# A nanobody against a PemK/MazF family toxin, swap by swap

A tryptophan on a β-strand was the most distinctive residue of the site this nanobody faced on its target, a PemK/MazF family toxin from a type II toxin-antitoxin system. Every structure and binding verdict below came from computation, and none from experiment.

Target: MFSDKRRGDIWWMVDTHRKPADTCLIRGDRPVIVVSSDSANQTGNTVTVVPMTSSPARLARGDGYCDNVLLLGYGEPSMALPRQVHGADRADLQQYLGHLTDADMRRLDAALQSALGL

Starting nanobody: QVQLVESGGGVVQTGDSLMLSCTVSGHTDEIRGLGWFRQTPRKQREFVAAIAVRDDSTIYGNSVKGRFTVSRDNAKNMVYLRMNSLKPEDTAVYFCAVKQVPIGSPYSSNYYQYWGQGTQVTVSS

Computed backbone of the complex, before any changes:
């Protein structure tokens, strides 16, 4: 039960997918936020995640740039990148880190709607 | 305040197994994770393994994956590192550490706020 991936959970994801050095996509092991529904998370081998970054360059762009969501109060300033939402293998989410507050999840939900045209 | 005391270190031979223990005491209600690190005199502390308090999920450094197992006994406030198939390059001082922040790489010692004094493991060839 406690090892289930739940919507709003923050997990440390091991990056098993090779990307070229010049990619515009975020890469490397990092925290991710589970955004797939709780029912979907219980029935499949994949989850849907939004990656996070603490990169100074990305943080300097500020909250709202490219639908990014600034997250504070989780140990260090971090930026959720909803335009880079993607599928991940459940097995790559290897350590539970925490859970978004309801308020921050609502901000991320709004940013995902904007990023995805919903 | 959190206090950590490691035990179980010693001198062993290549191929042996050893189990380290860490007693965790004090104000434990803010602990998010527990980690093991190791250090030789000429190197930065190397991440070995970590375990999350919420669900006992674990993560391992590449050099120990498949050989070492981290576990804990919440009732006893203990965290353990079982080290199998030991090699001379595993020789180091081993530290247990406490992480109290949610976000932060489990690999980075900078996110661990409290540390034990360390226990020596020596693996002879």
């Amino acid at each position: 039960m406690f090892s289930d991936k739940r919507r709003g959970d923050i997990w440390w994801m091991v990056d098993t997918h090779r990307k070229p050095a010049d990619t515009c996509l975020i890469r490397g092991d990092r925290p991710v936020i589970v955004v797939s529904s709780d029912s979907a998370n219980q029935t499949g081998n994949t989850v849907t995640v939004v990656p996070m970054t603490s990169s100074p360059a990305r943080l300097a762009r500020g909250d709202g740039y490219c639908d990014n969501v600034l997250l504070l109060g989780y140990g260090e300033p971090s930026m959720a990148l909803p335009r880079q939402v993607h599928g991940a293998d459940r097995a790559d989410l290897q350590q539970y880190l925490g859970h978004l507050t309801d308020a921050d999840m609502r901000r991320l939900d709004a940013a995902l709607q904007s990023a995805l045209g919903l | 305040q959190v206090q950590l005391v490691e035990s179980g270190g010693g001198v062993v031979q290549t191929g042996d197994s050893l189990m380290l223990s860490c007693t965790v005491s004090g104000h434990t209600d803010e602990i998010r994770g527990l980690g093991w690190f190791r250090q030789t005199p000429r190197k930065q502390r190397e991440f070995v393994a970590a375990i999350a308090v919420r669900d006992d999920s674990t993560i391992y450094g590449n050099s120990v994956k498949g050989r070492f197992t981290v576990s804990r006994d919440n009732a006893k406030n203990m965290v353990y590192l079982r080290m199998n198939s030991l090699k001379p390059e595993d020789t180091a001082v081993y530290f247990c550490a406490v992480k109290q922040v949610p976000i932060g790489s489990p690999y980075s010692s900078n996110y661990y706020q409290y540390w034990g004094q360390g226990t020596q493991v020596t693996v002879s060839s």

Numbering ran sequentially along each chain, without an antibody scheme. In the starting model, the binder's CDR2 lay along the target strand carrying Gln94, Gln95 and Tyr96. CDR3 covered the tryptophan, Trp12, and reached the target's Asp29 and its loop from Tyr74 to Glu76. Each variant was made from, and compared with, the best design so far, called the parent.

## 1. Glycine 33 to serine

The binder's Gly33, in CDR1, had no consistent contact with the toxin. Swapping it to serine gave a better predicted binder, which became the parent. Ser33 only grazed the target's Gln95, and the binder's Ile103 came off Ile10. The contacts hardly explained the gain, though serine may have steadied a backbone that glycine left flexible.

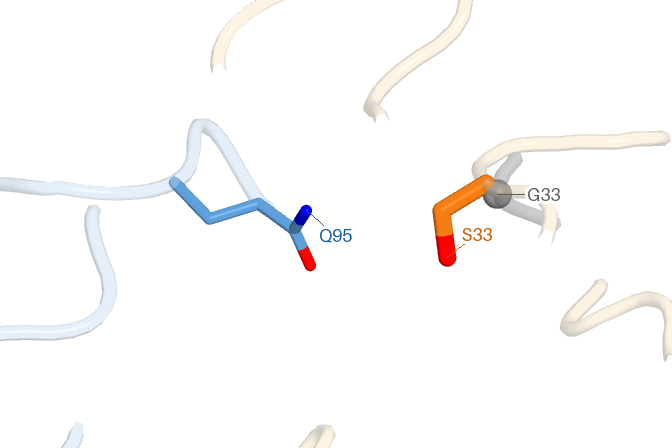
Glycine 33 to serine beside Gln95, with the old side chain in gray, the new one in orange and target residues in blue. Each close-up shows one of several predicted models, with close polar atoms joined by dashes; the discussion ignores those that don't recur across predictions.

## 2. Valine 101 to threonine

Val101 in CDR3 rested on the target's Gly75 and was changed to threonine. The modelled interface deteriorated sharply, with no reliable placement of the nanobody. Threonine has nearly the shape of valine, so the likely trouble was a hydroxyl replacing a methyl where it had no good partner.

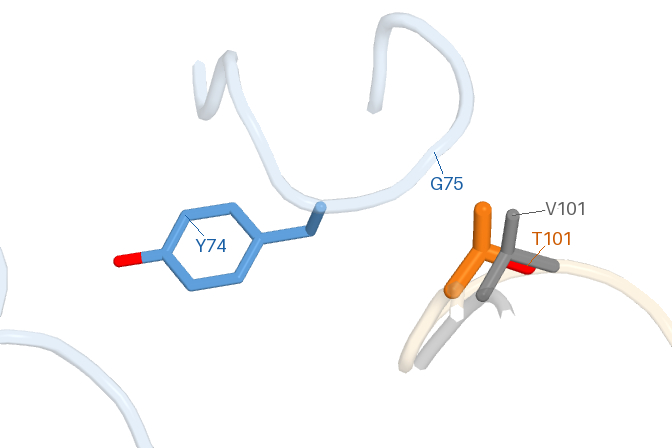
Valine 101 to threonine, with the target's Tyr74 and Gly75.

## 3. Alanine 50 to serine

In CDR2, Ala50 hydrogen-bonded to the target's Gln95 through its backbone. Serine here was predicted to be beneficial and was carried forward. Ser50 kept that bond and added one from its hydroxyl to the same glutamine. This extra grip on the amide, for very little bulk, apparently outweighed the binder's Ile59 losing its packing on Gln94 and Gln95.

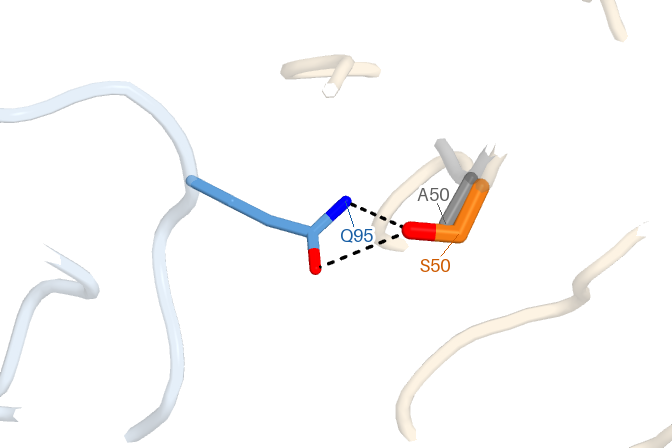
Alanine 50 to serine, next to the target's Gln95.

## 4. Isoleucine 59 to methionine and tyrosine 111 to isoleucine

Two swaps came together: CDR2's Ile59, which now lay against the target's Trp12, became methionine, and CDR3's Tyr111, which packed on Glu76 and hydrogen-bonded to it, became isoleucine. The variant was a much poorer predicted binder.

Met59 touched Trp12 and Gln95, but Ile111 held no lasting contact. The binder's Ser57 also left Trp11, and Tyr107 lost its hydrogen bond to Trp12. Depriving the Glu76 carboxylate of its partner was a plausible cause, although neither swap was tested alone.

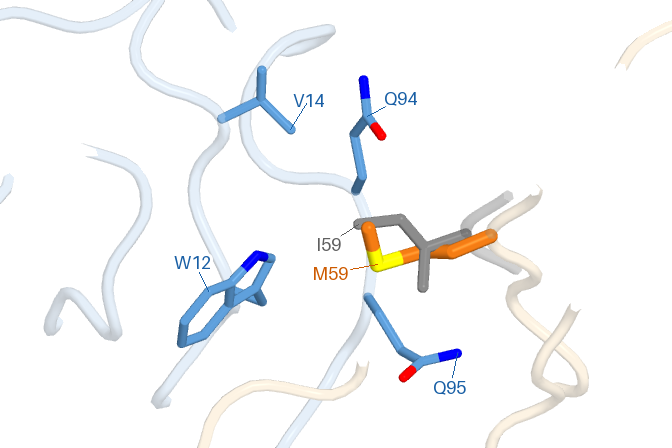
Isoleucine 59 to methionine, among the target's Trp12, Val14, Gln94 and Gln95.

## 5. Serine 105 to leucine

Ser105 in CDR3, which sat against the target's Trp12, was swapped to leucine. This was predicted to be strongly deleterious, and the complex could not be modelled with confidence. Leucine often packs well on an indole, but here it may have crowded the surrounding loop.

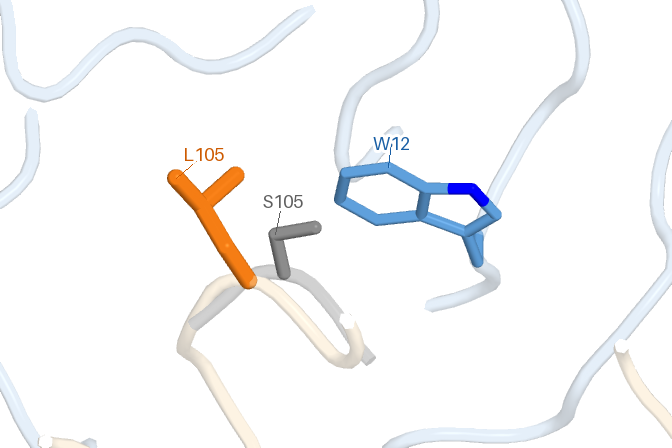
Serine 105 to leucine, by the target's Trp12.

## 6. Proline 106 to tyrosine

The neighbouring Pro106 also packed on the target's Trp12. With tyrosine in its place, the modelled interface deteriorated badly. The nanobody docked differently, with Tyr106 hydrogen-bonded to Glu76 and away from the tryptophan. The long, rigid phenol probably did not fit where the proline had been.

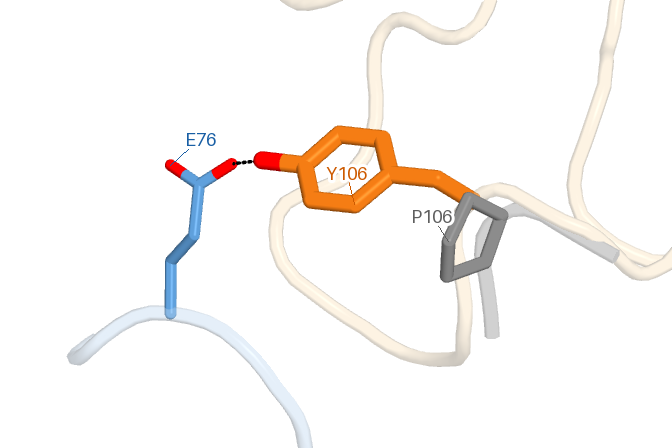
Proline 106 to tyrosine near the target's Glu76, with the parent laid onto the new pose.

## 7. Serine 105 to isoleucine

The parent's Ser105, still against the target's Trp12, was next changed to isoleucine. The result was a poorer predicted binder, though the drop was smaller than with leucine. Ile105 kept the Trp12 contact and the binder's Ile59 regained Gln95, but Tyr107 lost its hydrogen bond to Trp12 and its packing on Asp29. The added bulk seemed to be accommodated at that tyrosine's expense.

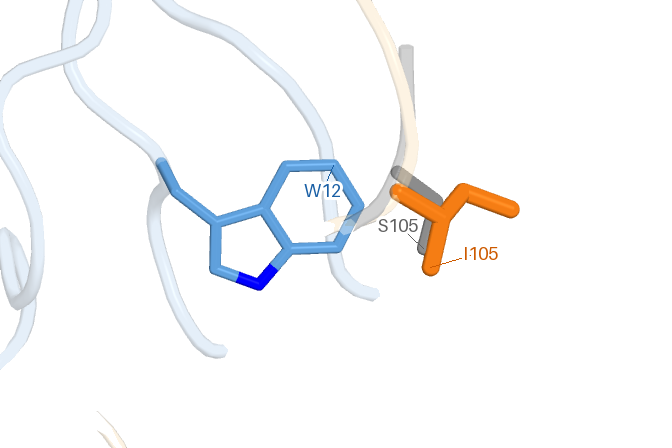
Serine 105 to isoleucine, by the target's Trp12.

## 8. Arginine 54 to leucine and glycine 104 to aspartate

Arg54 in CDR2 formed a salt bridge with the target's Asp9 and packed on Tyr96, while Gly104 in CDR3 just brushed Glu76. They became leucine and aspartate, respectively, and the pair was predicted to be highly deleterious.

The binder shifted to another pose, with Leu54 on the target's Pro77 and Asp104 on Gly75, close to the like charge of Glu76. Either the lost salt bridge or the repulsion could have been responsible, as both swaps made the binder more negative opposite acidic residues.

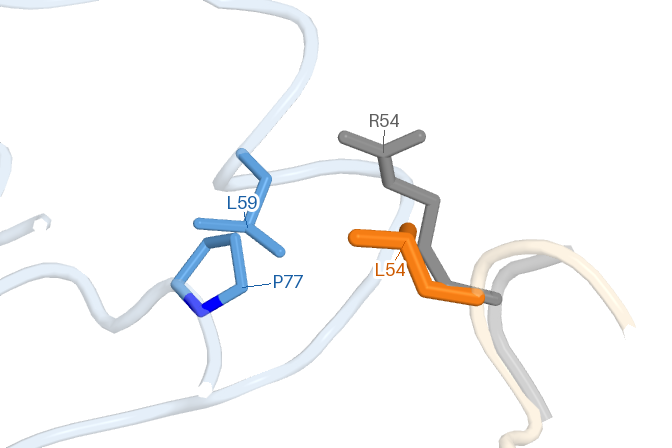
Arginine 54 to leucine near the target's Leu59 and Pro77, with the parent laid onto the new pose.

## 9. Isoleucine 103 to tyrosine

Ile103 in CDR3 nestled among the target's Met52, Tyr74, Glu76 and Ser78, with a backbone-to-backbone hydrogen bond to Tyr74. Tyrosine made a far poorer predicted binder. Its ring lay against Ile10, Tyr74, Leu97 and Gly98, and its hydroxyl reached the backbone of His99. The bond to Tyr74 was gone, as was the binder's Ser57 contact with Trp11. The ring was presumably too large for the original niche, and its new contacts did not compensate.

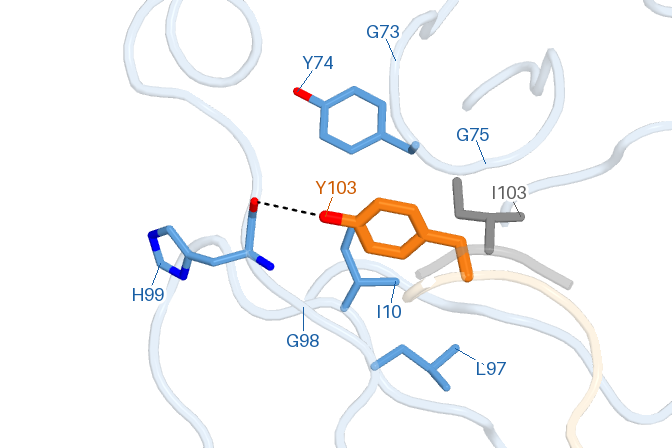
Isoleucine 103 to tyrosine, with target residues including Ile10, Tyr74, Leu97, Gly98 and His99.

## 10. Tyrosine 107 to tryptophan

CDR3's Tyr107 both packed on and hydrogen-bonded to the target's Trp12 and Asp29. On swapping it to tryptophan, the modelled interface deteriorated greatly. Trp107 still packed on both residues but bonded to neither, and new contacts from the binder's Ile59 to Gln95 and Pro102 to Leu97 did not rescue it. The phenolic hydroxyl, able to donate and accept at once, was probably what the position needed.

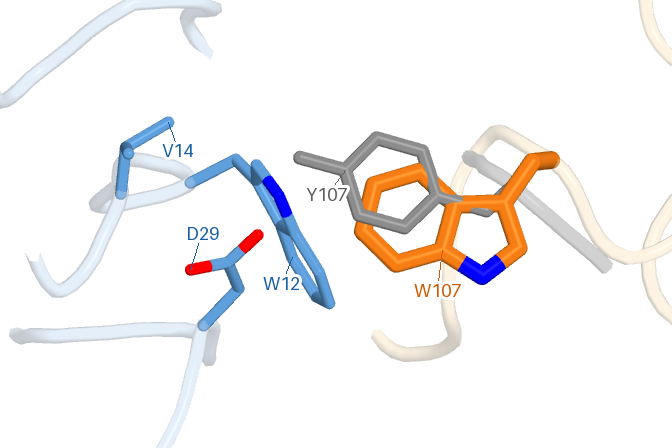
Tyrosine 107 to tryptophan, with the target's Trp12, Val14 and Asp29.

## 11. Serine 105 to glutamate

Glutamate was tried in place of the binder's Ser105, on the target's Trp12. It was predicted to be severely deleterious. The pose changed, and Glu105 found no stable partner. Charge may have been unwelcome at a site bearing Asp29 and Glu76, but what glutamate shared with leucine and isoleucine was being larger than serine.

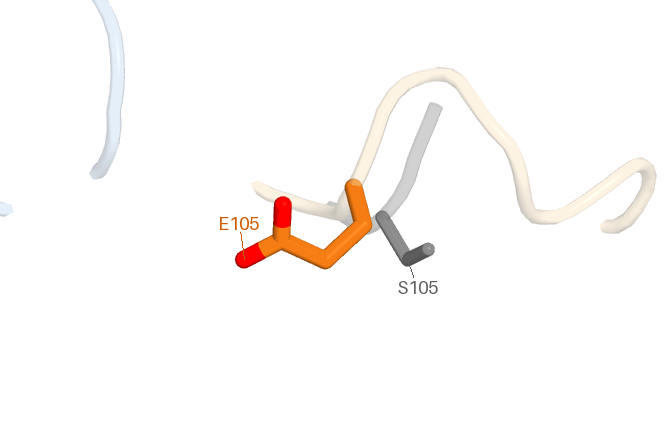
Serine 105 to glutamate, with the parent laid onto the new pose and no target residue near enough to draw.

## 12. Proline 102 to isoleucine

Pro102 in CDR3, packed against the target's Tyr74, was swapped to isoleucine. The modelled interface improved, and this variant became the parent.

Ile102 made a backbone-to-backbone hydrogen bond with Tyr74 and packed on Tyr74, Leu97 and Gly98. The binder's Ile103 also gained Ile10 and Pro31, and Ile59 returned to Gln95. Proline has no amide hydrogen to donate, so the swap likely paid twice, freeing the backbone to pair with the target loop and covering more nonpolar surface.

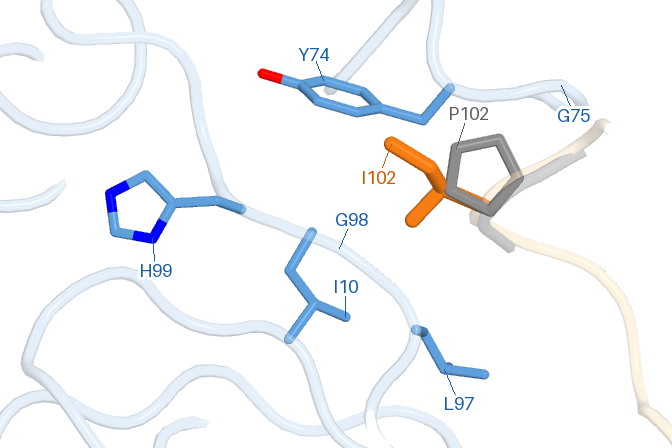
Proline 102 to isoleucine, with target residues including Tyr74, Leu97 and Gly98.

## 13. Serine 57 to alanine

Ser57 in CDR2 packed on the target's Gln95, bonded to it through the backbone, and used its hydroxyl to reach the backbone of Tyr96. Alanine gave a poorer predicted binder.

Ala57 retained only the backbone bond. Elsewhere, the binder's Ser50 lost its backbone bond to Gln95, and Ile103 left Ile10 and Pro31. Arg32 and Arg54 gained hydrogen bonds to the target's backbone at Leu97 and Asp4, respectively, and Ile102 touched Ile10, without making up the loss. The hydroxyl probably helped hold CDR2 in register with the strand.

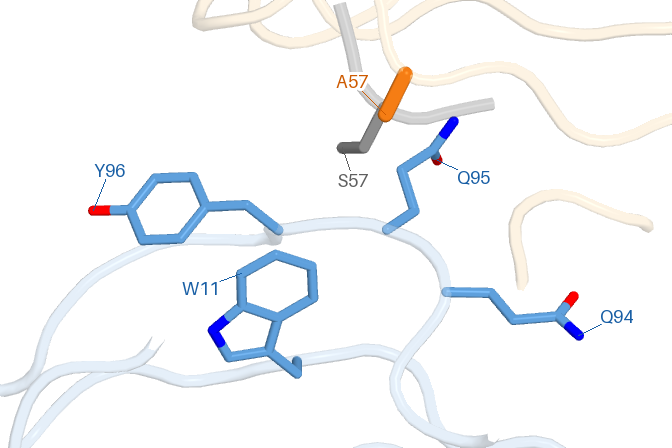
Serine 57 to alanine, alongside the target's Trp11, Gln94, Gln95 and Tyr96.

## 14. Serine 50 to glutamine

The binder's Ser50 held the target's Gln95 by both backbone and side chain. Lengthening it to glutamine was predicted to be very deleterious. Gln50 still hydrogen-bonded to Gln95, but its backbone bond disappeared, as did Ser57's bond to Tyr96 and Ile103's packing on Ile10. The longer side chain may have pushed CDR2 off the strand.

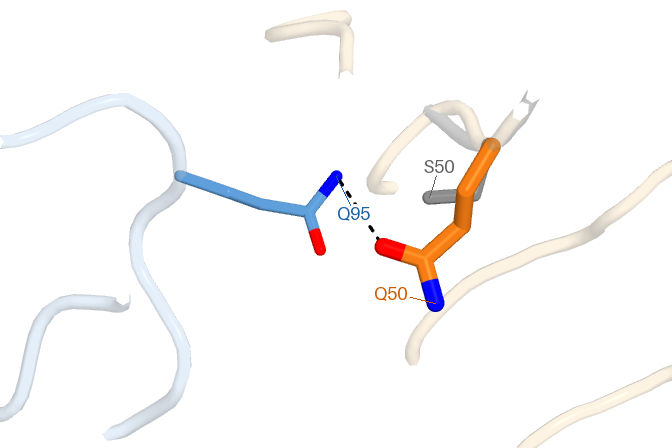
Serine 50 to glutamine, next to the target's Gln95.

## 15. Serine 57 to phenylalanine

Ser57, the binder's link to Gln95 and the Tyr96 backbone, was this time swapped to phenylalanine. The variant was a far poorer predicted binder, with no trustworthy docked arrangement. Like alanine, phenylalanine lacked the hydroxyl, and it presumably also wedged a ring between closely apposed backbones.

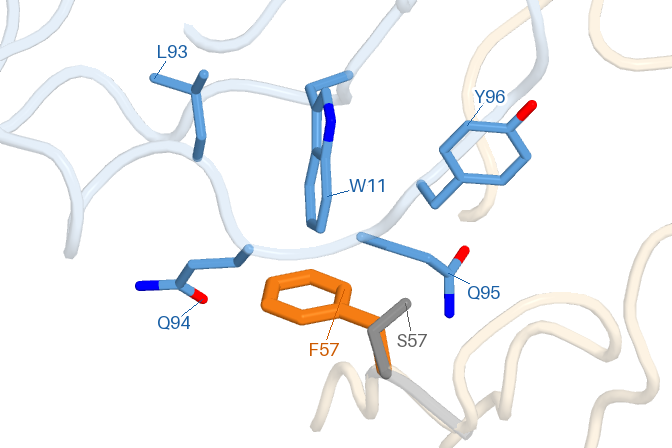
Serine 57 to phenylalanine, laid onto the parent's pose beside the target's Trp11 and Leu93 to Tyr96.

## 16. Isoleucine 103 to leucine and proline 106 to leucine

In CDR3, Ile103 touched the target's Ile10, Pro31, Met52, Tyr74 and Glu76 and paired with the Tyr74 backbone, while Pro106 lay on Trp12. Both became leucine. The modelled interface improved, and both swaps were kept in the new parent.

Leu103 gave up Ile10 and Glu76 but preserved the rest, including the backbone bond. Leu106 spread across Trp12, Gln95 and Leu97. The binder's Gly104 gained a backbone hydrogen bond to Glu76, while Ser105 eased off Trp12. Aliphatic side chains apparently fitted where tyrosines had not, but the credit could not be divided between the swaps.

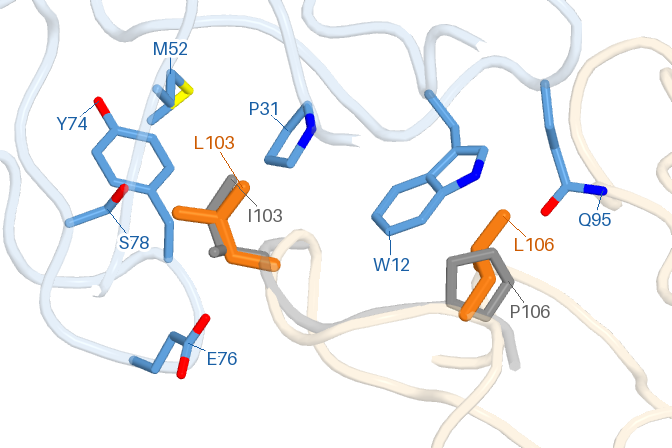
Isoleucine 103 to leucine and proline 106 to leucine, with target residues including Trp12, Pro31, Met52, Tyr74 and Gln95.

## 17. Alanine 52 to arginine

The binder's Ala52, in CDR2, packed on the target's Gln95 and was changed to arginine. The swap was predicted to be strongly deleterious, leaving the nanobody's position uncertain. A space that suited a methyl group probably could not take a long, charged side chain.

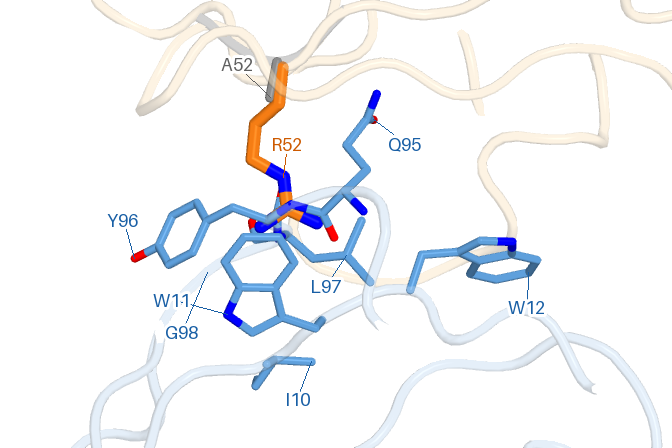
Alanine 52 to arginine, laid onto the parent's pose near the target's Ile10 to Trp12 and Gln95 to Gly98.

## 18. Alanine 52 to valine and serine 105 to proline

Ala52, against the target's Gln95, became valine, and Ser105, now only skimming Trp12, became proline. The modelled interface deteriorated steeply, and no dependable pose emerged. Valine may have crowded Gln95, or proline may have distorted CDR3; the variant could not distinguish these.

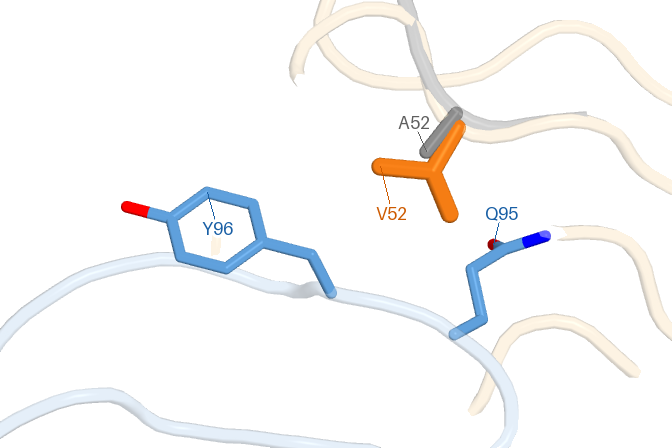
Alanine 52 to valine, laid onto the parent's pose by the target's Gln95 and Tyr96.

## The resulting design

Variant 16 was the best overall, a far better predicted binder than the start, with a confidently modelled interface. It carried glycine 33 to serine, alanine 50 to serine, proline 102 to isoleucine, isoleucine 103 to leucine and proline 106 to leucine.

Final nanobody: QVQLVESGGGVVQTGDSLMLSCTVSGHTDEIRSLGWFRQTPRKQREFVASIAVRDDSTIYGNSVKGRFTVSRDNAKNMVYLRMNSLKPEDTAVYFCAVKQVILGSLYSSNYYQYWGQGTQVTVSS

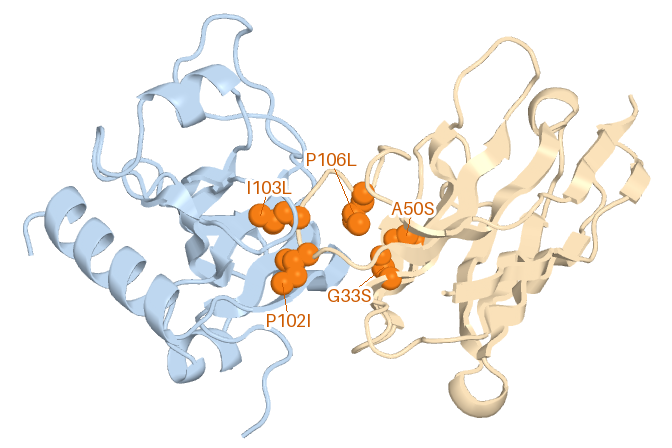
The final complex, with the target in pale blue, the binder in pale orange and side chains that differ from the start as orange spheres.

## What this target wants from a binder

Along the target's Gln95 and Tyr96, the predictions favored small CDR2 residues: serines at binder positions 50 and 57 for hydrogen bonding, and alanine at 52. Serine was also preferred to glycine at 33, for less evident reasons.

Against the Tyr74 loop and the nonpolar surface of Pro31, Met52 and Leu97, they favored aliphatic CDR3 residues: Val101, Ile102 and Leu103, the latter two pairing with the Tyr74 backbone. The target's Trp12 was best covered by the binder's Leu106, chosen together with Leu103, and by Tyr107, whose hydroxyl also served Asp29. Arg54, Ile59, Gly104 and Tyr111 looked worth keeping, though each was changed only as part of a pair.

The models argued against extra bulk at binder positions 50, 52, 57 and 105, tyrosine at 103 or 106, a hydroxyl at 101, loss of the hydroxyl at 57 or 107 and, more tentatively, acidic side chains near the target's Glu76.